User: The target is a glycoside hydrolase family 13 N-terminal domain-containing protein from Pseudomonadota.

Target sequence: MIANRETGEIVLESGTVLSPRTTRSDFLRSPEGAASSMLVRNEPWCSFKFAVQAESLVLAVFFNGESIQAMHLAIVDADSAPWSHEAELRRKEANDRWLLSKGLTPGKTYAWGSVWSGYDPKGGSSSAVLSFSGGS

Starting binder: GNEEVKDFFRDLLDDLPEEDVKIEIDGDKLTITITGDLSEEEREEYFILVAFGLFQYNIIRKDIKMVELNFVDDDDDDN

Computed backbone of the complex, before any changes:
Amino acid sequence: MIANRETGEIVLESGTVLSPRTTRSDFLRSPEGAASSMLVRNEPWCSFKFAVQAESLVLAVFFNGESIQAMHLAIVDADSAPWSHEAELRRKEANDRWLLSKGLTPGKTYAWGSVWSGYDPKGGSSSAVLSFSGGS
Amino acid sequence: GNEEVKDFFRDLLDDLPEEDVKIEIDGDKLTITITGDLSEEEREEYFILVAFGLFQYNIIRKDIKMVELNFVDDDDDDN
Repeated sequence: MIANRETGEIVLESGTVLSPRTTRSDFLRSPEGAASSMLVRNEPWCSFKFAVQAESLVLAVFFNGESIQAMHLAIVDADSAPWSHEAELRRKEANDRWLLSKGLTPGKTYAWGSVWSGYDPKGGSSSAVLSFSGGS
Repeated sequence: GNEEVKDFFRDLLDDLPEEDVKIEIDGDKLTITITGDLSEEEREEYFILVAFGLFQYNIIRKDIKMVELNFVDDDDDDN
């Protein structure tokens, strides 16, 4: 899995490209899209979840019609460890390390959008978001 | 249980009046209905909030797999 911080492109091991230009139709035709599960729907908005097991990562991609809006991600443990606040703080650290290993800085704004990473006390979980802010 | 998942989504949407948010559960599907004259921008913001919330919920809990989100305008008597 390779990220390009200049373009916001993410290339998966299958060759699938997730980027500000990704369309819903192209995503759903990809191996990841075909294996994905819909999370939330309110047409024209929808989101789909899939895993990248080699990265220990779960992702959701968000569309408005054909247009990708954001990618939500989290590092996940394969084991059945119980929820704890400390475990979620470790997940935030893992999310941050993963982003940095891909050349993406948590909290930074780029030409293609922005990167957020955090622990959400309302949700009780840690995750990260790549927002695609409508490049030209 | 059901009350824990409803509490999660009600807290997520706590800037809306309680009477404007209806949460229903059918198995592993949750339906959220938001009532009000929301702009397209506001509807998109609530969609993103709910979608991010479900993703976060699913990191920890697996009892809800999908959310259907509905927006219902207030009745309009302009005939």

Advisor: All structures and binding changes here are computed, not measured.

User: Does the L12G+L69V variant hold on to the target more tightly?

Advisor: Seemingly not; its predicted grip loosens. Binder Leu69, on the third strand, packs against target Asn42 and hydrogen-bonds backbone to backbone with Arg41. The shorter valine loses both, keeping only a bond to Asn42. In the first helix, Gly12 gives up a faint touch on target Lys122. Either mutation could be responsible.

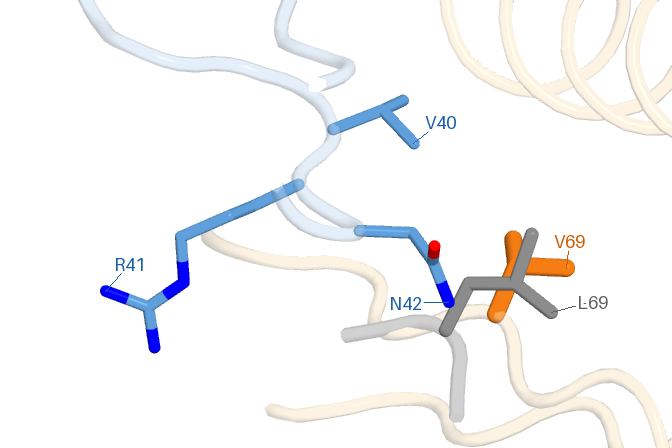
L69V beside target Val40, Arg41 and Asn42, with the old side chain gray, the new one orange and the target blue. These views use one predicted model apiece and draw its polar contacts as dashes; some don't hold up in repeat predictions, and the text doesn't count them.

User: What's I48A likely to do to binding?

Advisor: Likely nothing. Ile48, in the binder's second helix, has no lasting target contact, while alanine settles against target Phe62. The larger side chain appears dispensable.

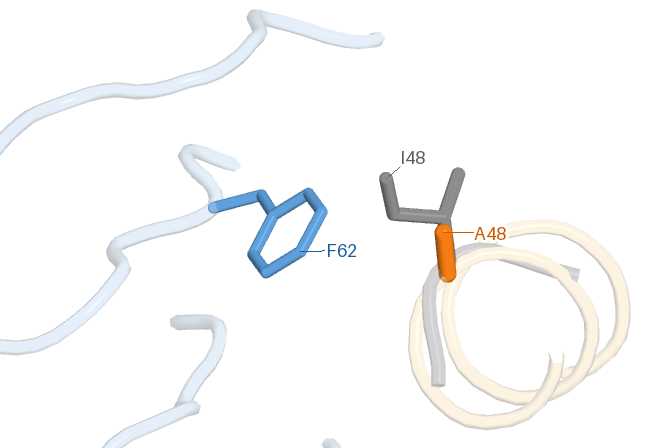
I48A near target Phe62.

User: Should A51M+I59Y be considered a gain-of-binding variant?

Advisor: No, it is predicted to lose binding. Both sit in the second helix. Met51 keeps alanine's contacts with target Val40 and Phe62 and reaches Ser47 and His72. Tyr59 trades target Ala74 for Val76 and adds a hydrogen bond to Arg91. The added contacts don't explain the loss, though the extra bulk may fit poorly.

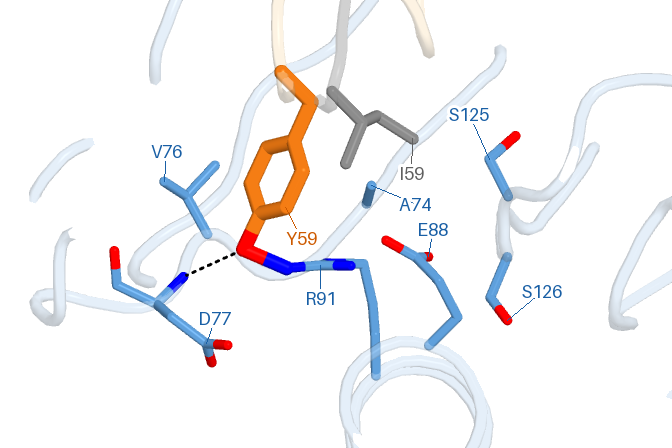
I59Y among target residues including Ala74, Val76 and Arg91.

User: Does F55T weaken or strengthen the binder's grip?

Advisor: It weakens it greatly, by prediction. Phe55 extends from the second helix onto target Leu39, Val58, Leu59, Ala60, His72, Leu73 and Ala74. Threonine reaches only Ala60, and binder Ile59 and Ile60 lose target Arg91 and Trp83. A small polar residue probably leaves this largely hydrophobic patch unfilled.

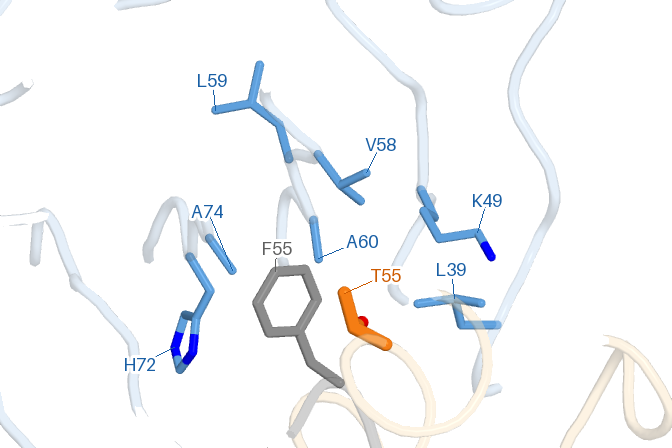
F55T with target residues including Leu39, Val58, Ala60 and His72.

User: Tag the F47Y+I59Y variant as better, worse or a tie.

Advisor: Worse, by a wide predicted margin. Phe47, in the second helix, lies against target Val40, Arg41, Trp45 and Cys46. Tyrosine loses Arg41 but adds packing and hydrogen bonds to Val40, Cys46 and Ser47, while Tyr59 again bonds to target Arg91. Burying a hydroxyl may cost more than those bonds repay, but neither mutation is tested alone.

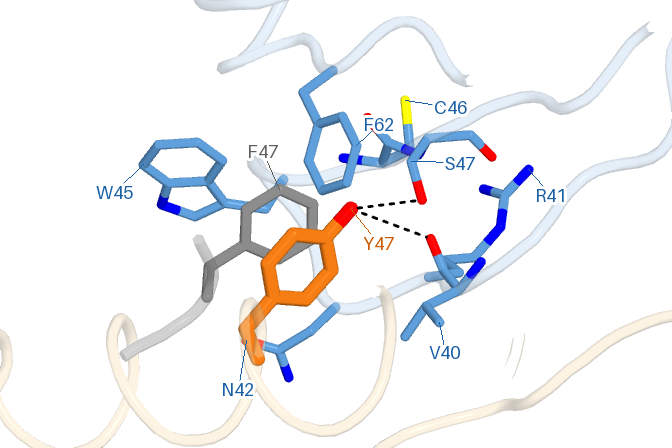
F47Y with target residues including Val40, Trp45, Cys46 and Ser47.

User: Predict the direction in which N58A+F71Q shifts affinity.

Advisor: Downward; affinity likely drops steeply. In the parent, second-helix Asn58 grazes target Leu39 and Lys49, and third-strand Phe71 rests on target Asn42. The variant cannot be placed reliably on the target, so there are no new contacts to explain the drop.

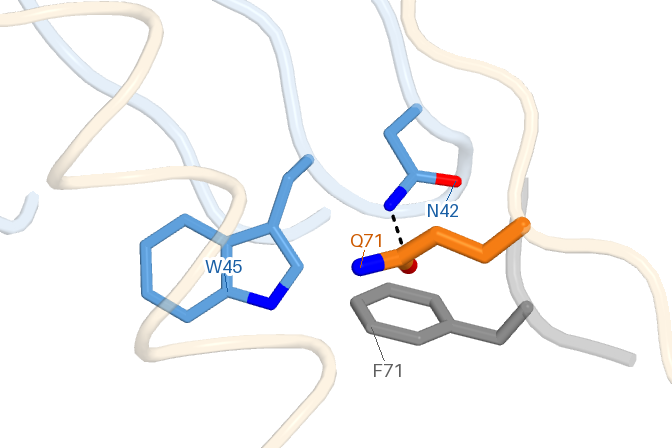
F71Q near target Asn42 and Trp45.

User: Does F55L+I59K hold on more tightly?

Advisor: Seemingly not; the modelled grip stays similar. Leu55 touches just target Leu39 and Lys49, and Lys59 replaces isoleucine's packing with a positive charge near target Arg91. Both look unfavorable, so the contacts don't account for the tie. Leucine may preserve enough hydrophobic bulk where threonine does not.

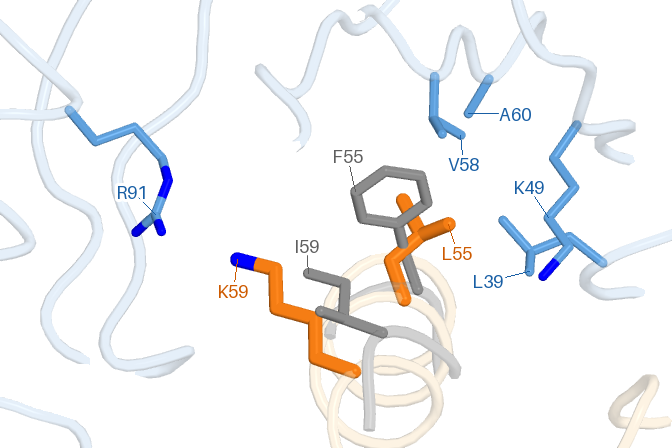
F55L+I59K near target Leu39, Lys49 and Arg91, with the old binder laid onto the new pose.

User: What's E40I+M66L likely to do to binding?

Advisor: Likely nothing. In the second helix, Ile40 leans on target Trp45, which glutamate only brushes. On the third strand, Leu66 keeps methionine's contact with target Met38 and adds Leu39. This extra hydrophobic contact brings no evident benefit.

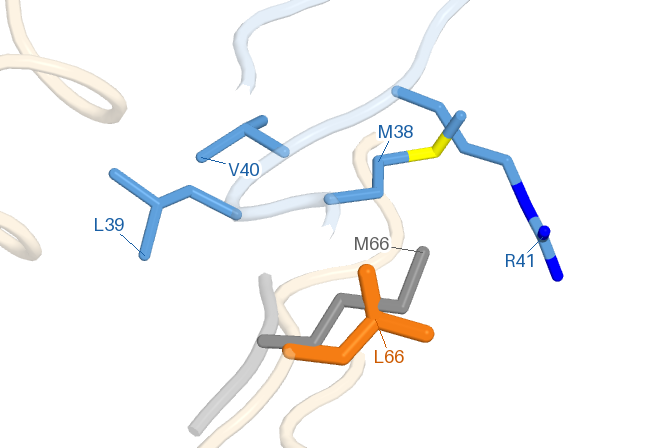
M66L beside target Met38 and Leu39.

User: Is N58Q+I60Y a gain-of-binding variant?

Advisor: Yes, it is predicted to gain binding, and becomes the parent. Gln58, longer than asparagine, reaches target Lys49 with a hydrogen bond. Further along the second helix, Ile60 touches only target Trp83; tyrosine also packs against Pro82 and Glu88 and hydrogen-bonds to Glu88 and Arg91. A ring with a polar tip plausibly suits this mixed surface, though the pair shares the credit.

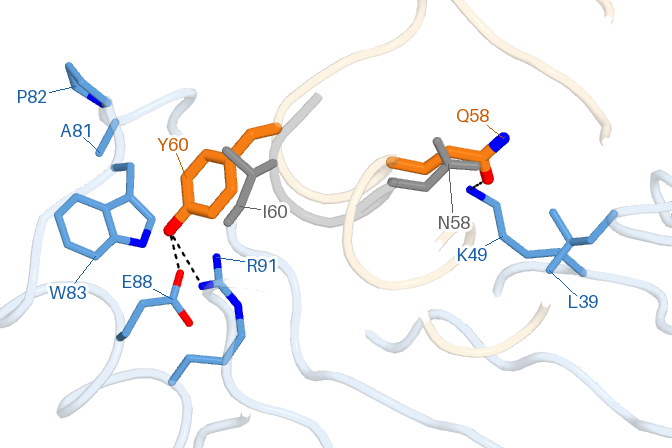
I60Y and N58Q with target residues including Lys49, Trp83, Glu88 and Arg91.

User: Does R43E+V67I weaken or strengthen the grip?

Advisor: Neither; the predicted grip is essentially unchanged, and both mutations are left behind. Second-helix Glu43 rests on target Trp45 as arginine does, despite the reversed charge. Third-strand Ile67 keeps valine's packing on target Val40 and its backbone bonds to Leu39 and Arg41, which need no particular side chain.

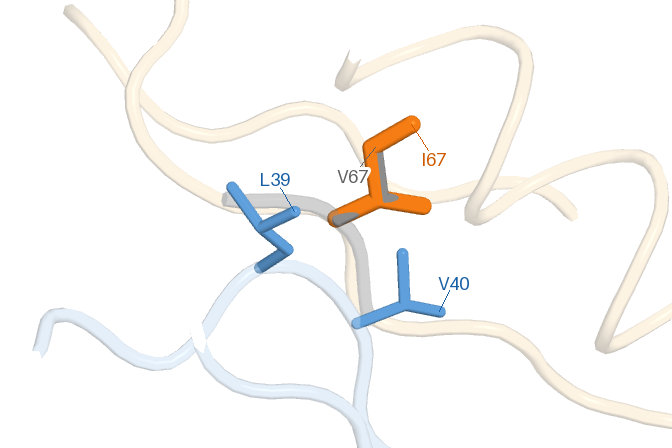
V67I beside target Leu39 and Val40.

User: Better, worse or a tie for F71Q alone?

Advisor: Better, in the prediction, so it joins N58Q+I60Y in the parent. Phenylalanine only packs against target Asn42; glutamine also hydrogen-bonds to it, plausibly a better match for an amide. The earlier drop with N58A+F71Q may therefore reflect Ala58 or the different parent.

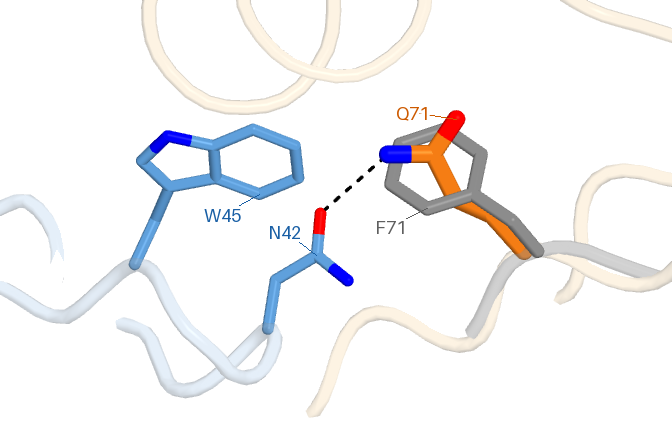
F71Q beside target Asn42 and Trp45.

User: Which way does A51Q+E68Y shift affinity?

Advisor: Downward; affinity likely drops. Gln51 hydrogen-bonds to target Ser47 but loses Val40, while third-strand Tyr68 packs against target Arg41, which glutamate hardly reaches. Binder Phe47 loses target Asn42 and Phe62, and Phe55 loses Leu39. A larger residue at 51 may crowd the helix, consistent with the methionine variant, although both carry another mutation.

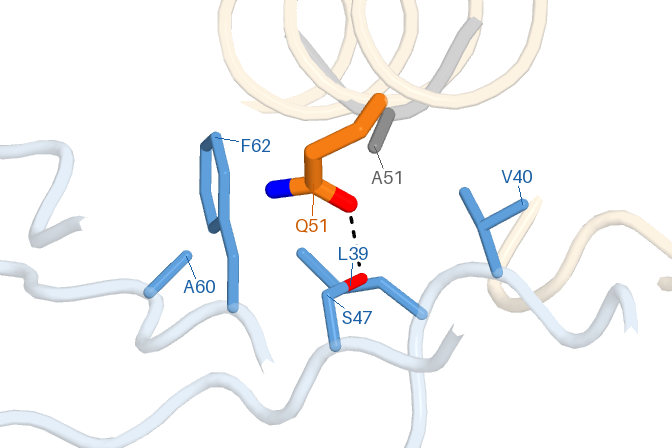
A51Q with target residues including Val40, Ser47 and Phe62.

User: Does Y60F hold on more tightly?

Advisor: Seemingly not; its predicted grip loosens. The ring still meets target Trp83 and Glu88, but the hydrogen bonds to Glu88 and Arg91 disappear, along with the Pro82 contact. Only the hydroxyl is removed, which suggests that it contributes to tyrosine's fit.

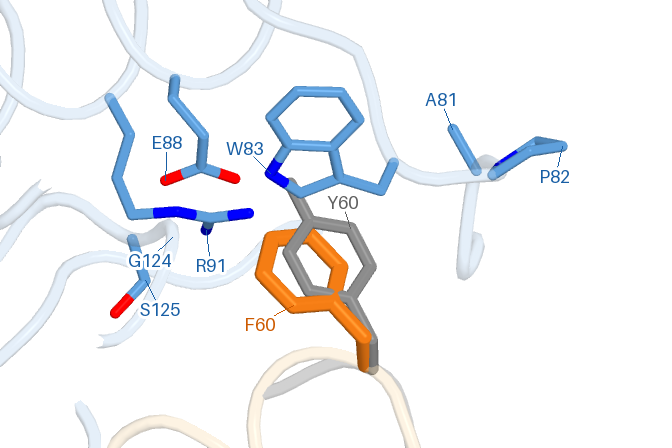
Y60F with target residues including Pro82, Trp83, Glu88 and Arg91.

User: What's L69A likely to do to binding?

Advisor: Likely diminish it sharply. Alanine keeps the backbone bond to target Arg41 and still touches Asn42, but loses the bond to Asn42. Binder Gln71 stops packing there, and Gln56 loses its hydrogen bond to target Asp120. Leucine's bulk may support this strand against the target.

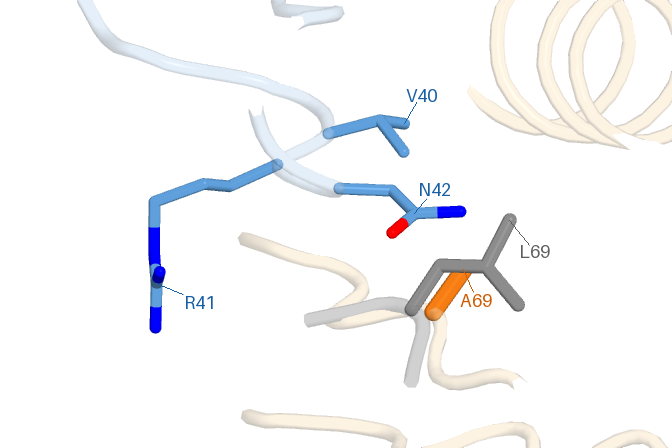
L69A beside target Val40, Arg41 and Asn42.

User: Should F55I+Q71E count as a gain-of-binding variant?

Advisor: No, it is expected to lose binding. Ile55 retains target Leu39, Ala60 and His72 but misses the rest of phenylalanine's patch. Glu71 keeps the hydrogen bond to target Asn42 without the packing. Poorer filling at 55 is possible, but leucine's earlier tie cautions against blaming lost contacts alone, and the new charge may matter.

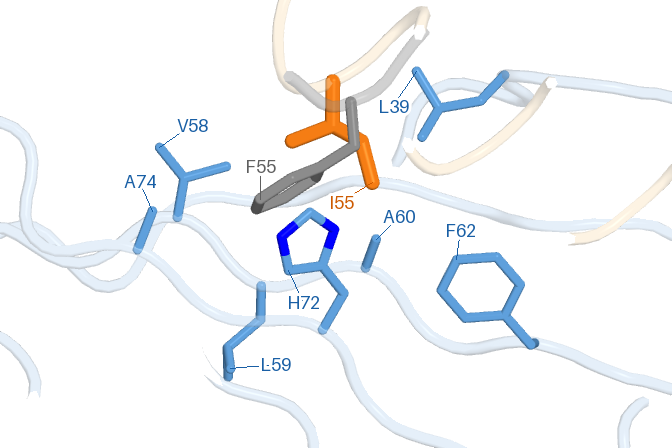
F55I with target residues including Leu39, Ala60, His72 and Ala74.

User: Does E40F+R43D weaken or strengthen the grip?

Advisor: It is predicted to weaken it greatly. Binder Glu40 and Arg43 both rest on target Trp45 in the parent, and the variant has no dependable bound arrangement. Since glutamate is tolerated at 43, charge alone seems an unlikely cause. Aspartate's shortness and lower helix propensity, or phenylalanine's bulk, could contribute.

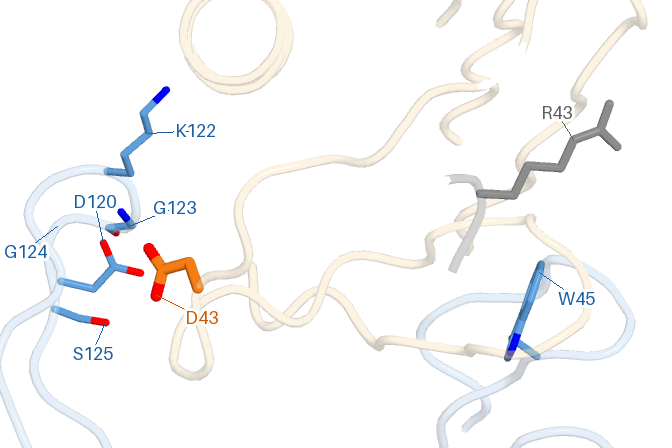
R43D with target residues including Trp45, the variant laid onto the parent's pose.

User: Tag E40G+L69Y as better, worse or a tie.

Advisor: Much worse, as modelled. Gly40 nearly loses target Trp45 and may destabilize its helix. Tyr69 keeps the Arg41 backbone bond and Asn42 packing, but both it and binder Gln71 lose their hydrogen bonds to target Asn42. The ring may be too large, though the effects can't be separated.

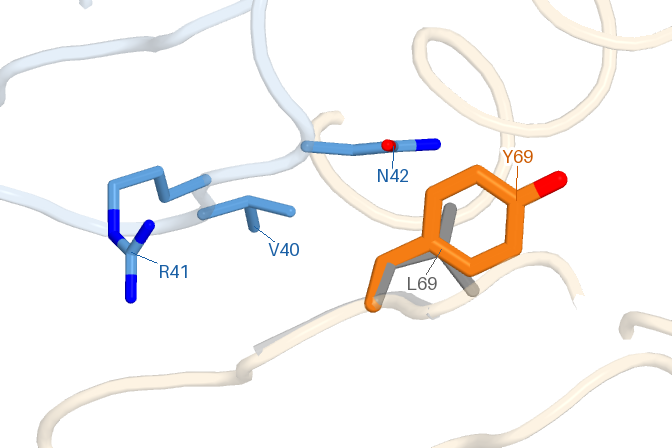
L69Y beside target Val40, Arg41 and Asn42.

User: Predict how L69I shifts affinity.

Advisor: In neither direction; affinity is likely unchanged. Isoleucine keeps the backbone bond to target Arg41 and packs against Val40 and Asn42. Both it and binder Gln71 lose their hydrogen bonds to Asn42, so those bonds alone probably don't explain the other results at 69. A leucine-sized hydrophobic side chain seems more important.

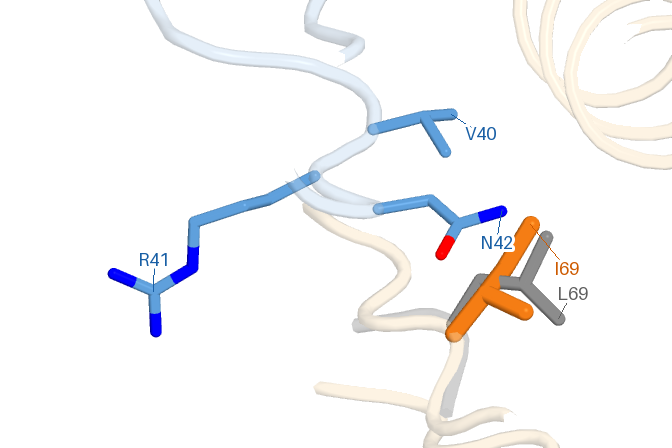
L69I beside target Val40, Arg41 and Asn42.

User: Which design is best overall, and what does this target want?

Advisor: The best carries N58Q+I60Y+F71Q. It is predicted to bind far better than the start, with a confidently modelled interface.

Final binder: GNEEVKDFFRDLLDDLPEEDVKIEIDGDKLTITITGDLSEEEREEYFILVAFGLFQYQIYRKDIKMVELNQVDDDDDDN

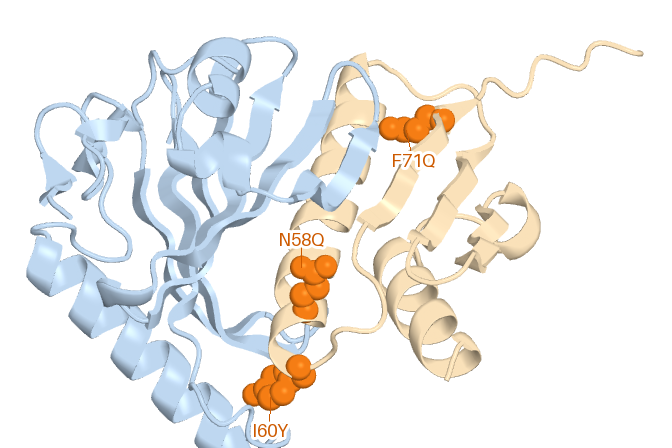
The final complex, with the target pale blue, the binder pale orange and side chains that differ from the start as orange spheres.

The predictions favor a hydrophobic face on the binder's second helix, with Phe47 and Ala51 over target Val40 and Phe62, and a large nonpolar residue at 55, with phenylalanine covering the most of the patch around target Ala60 and His72. Alongside it, binder Val67 and Leu69 pair through their backbones with target Leu39 and Arg41, and position 69 prefers leucine or isoleucine.

Around that core, they favor polar groups that reach a target partner: Tyr60 for Glu88 and Arg91, Gln71 for Asn42 and, less certainly, Gln58 for Lys49.

They argue most clearly against threonine at 55, alanine at 69 and removing the Tyr60 hydroxyl. Larger residues at 51, tyrosine at 47, 59 or 69, valine at 69, phenylalanine or glycine at 40 and aspartate at 43 are also suspect, though seen only in pairs. Extra contacts alone do not reliably improve predicted binding.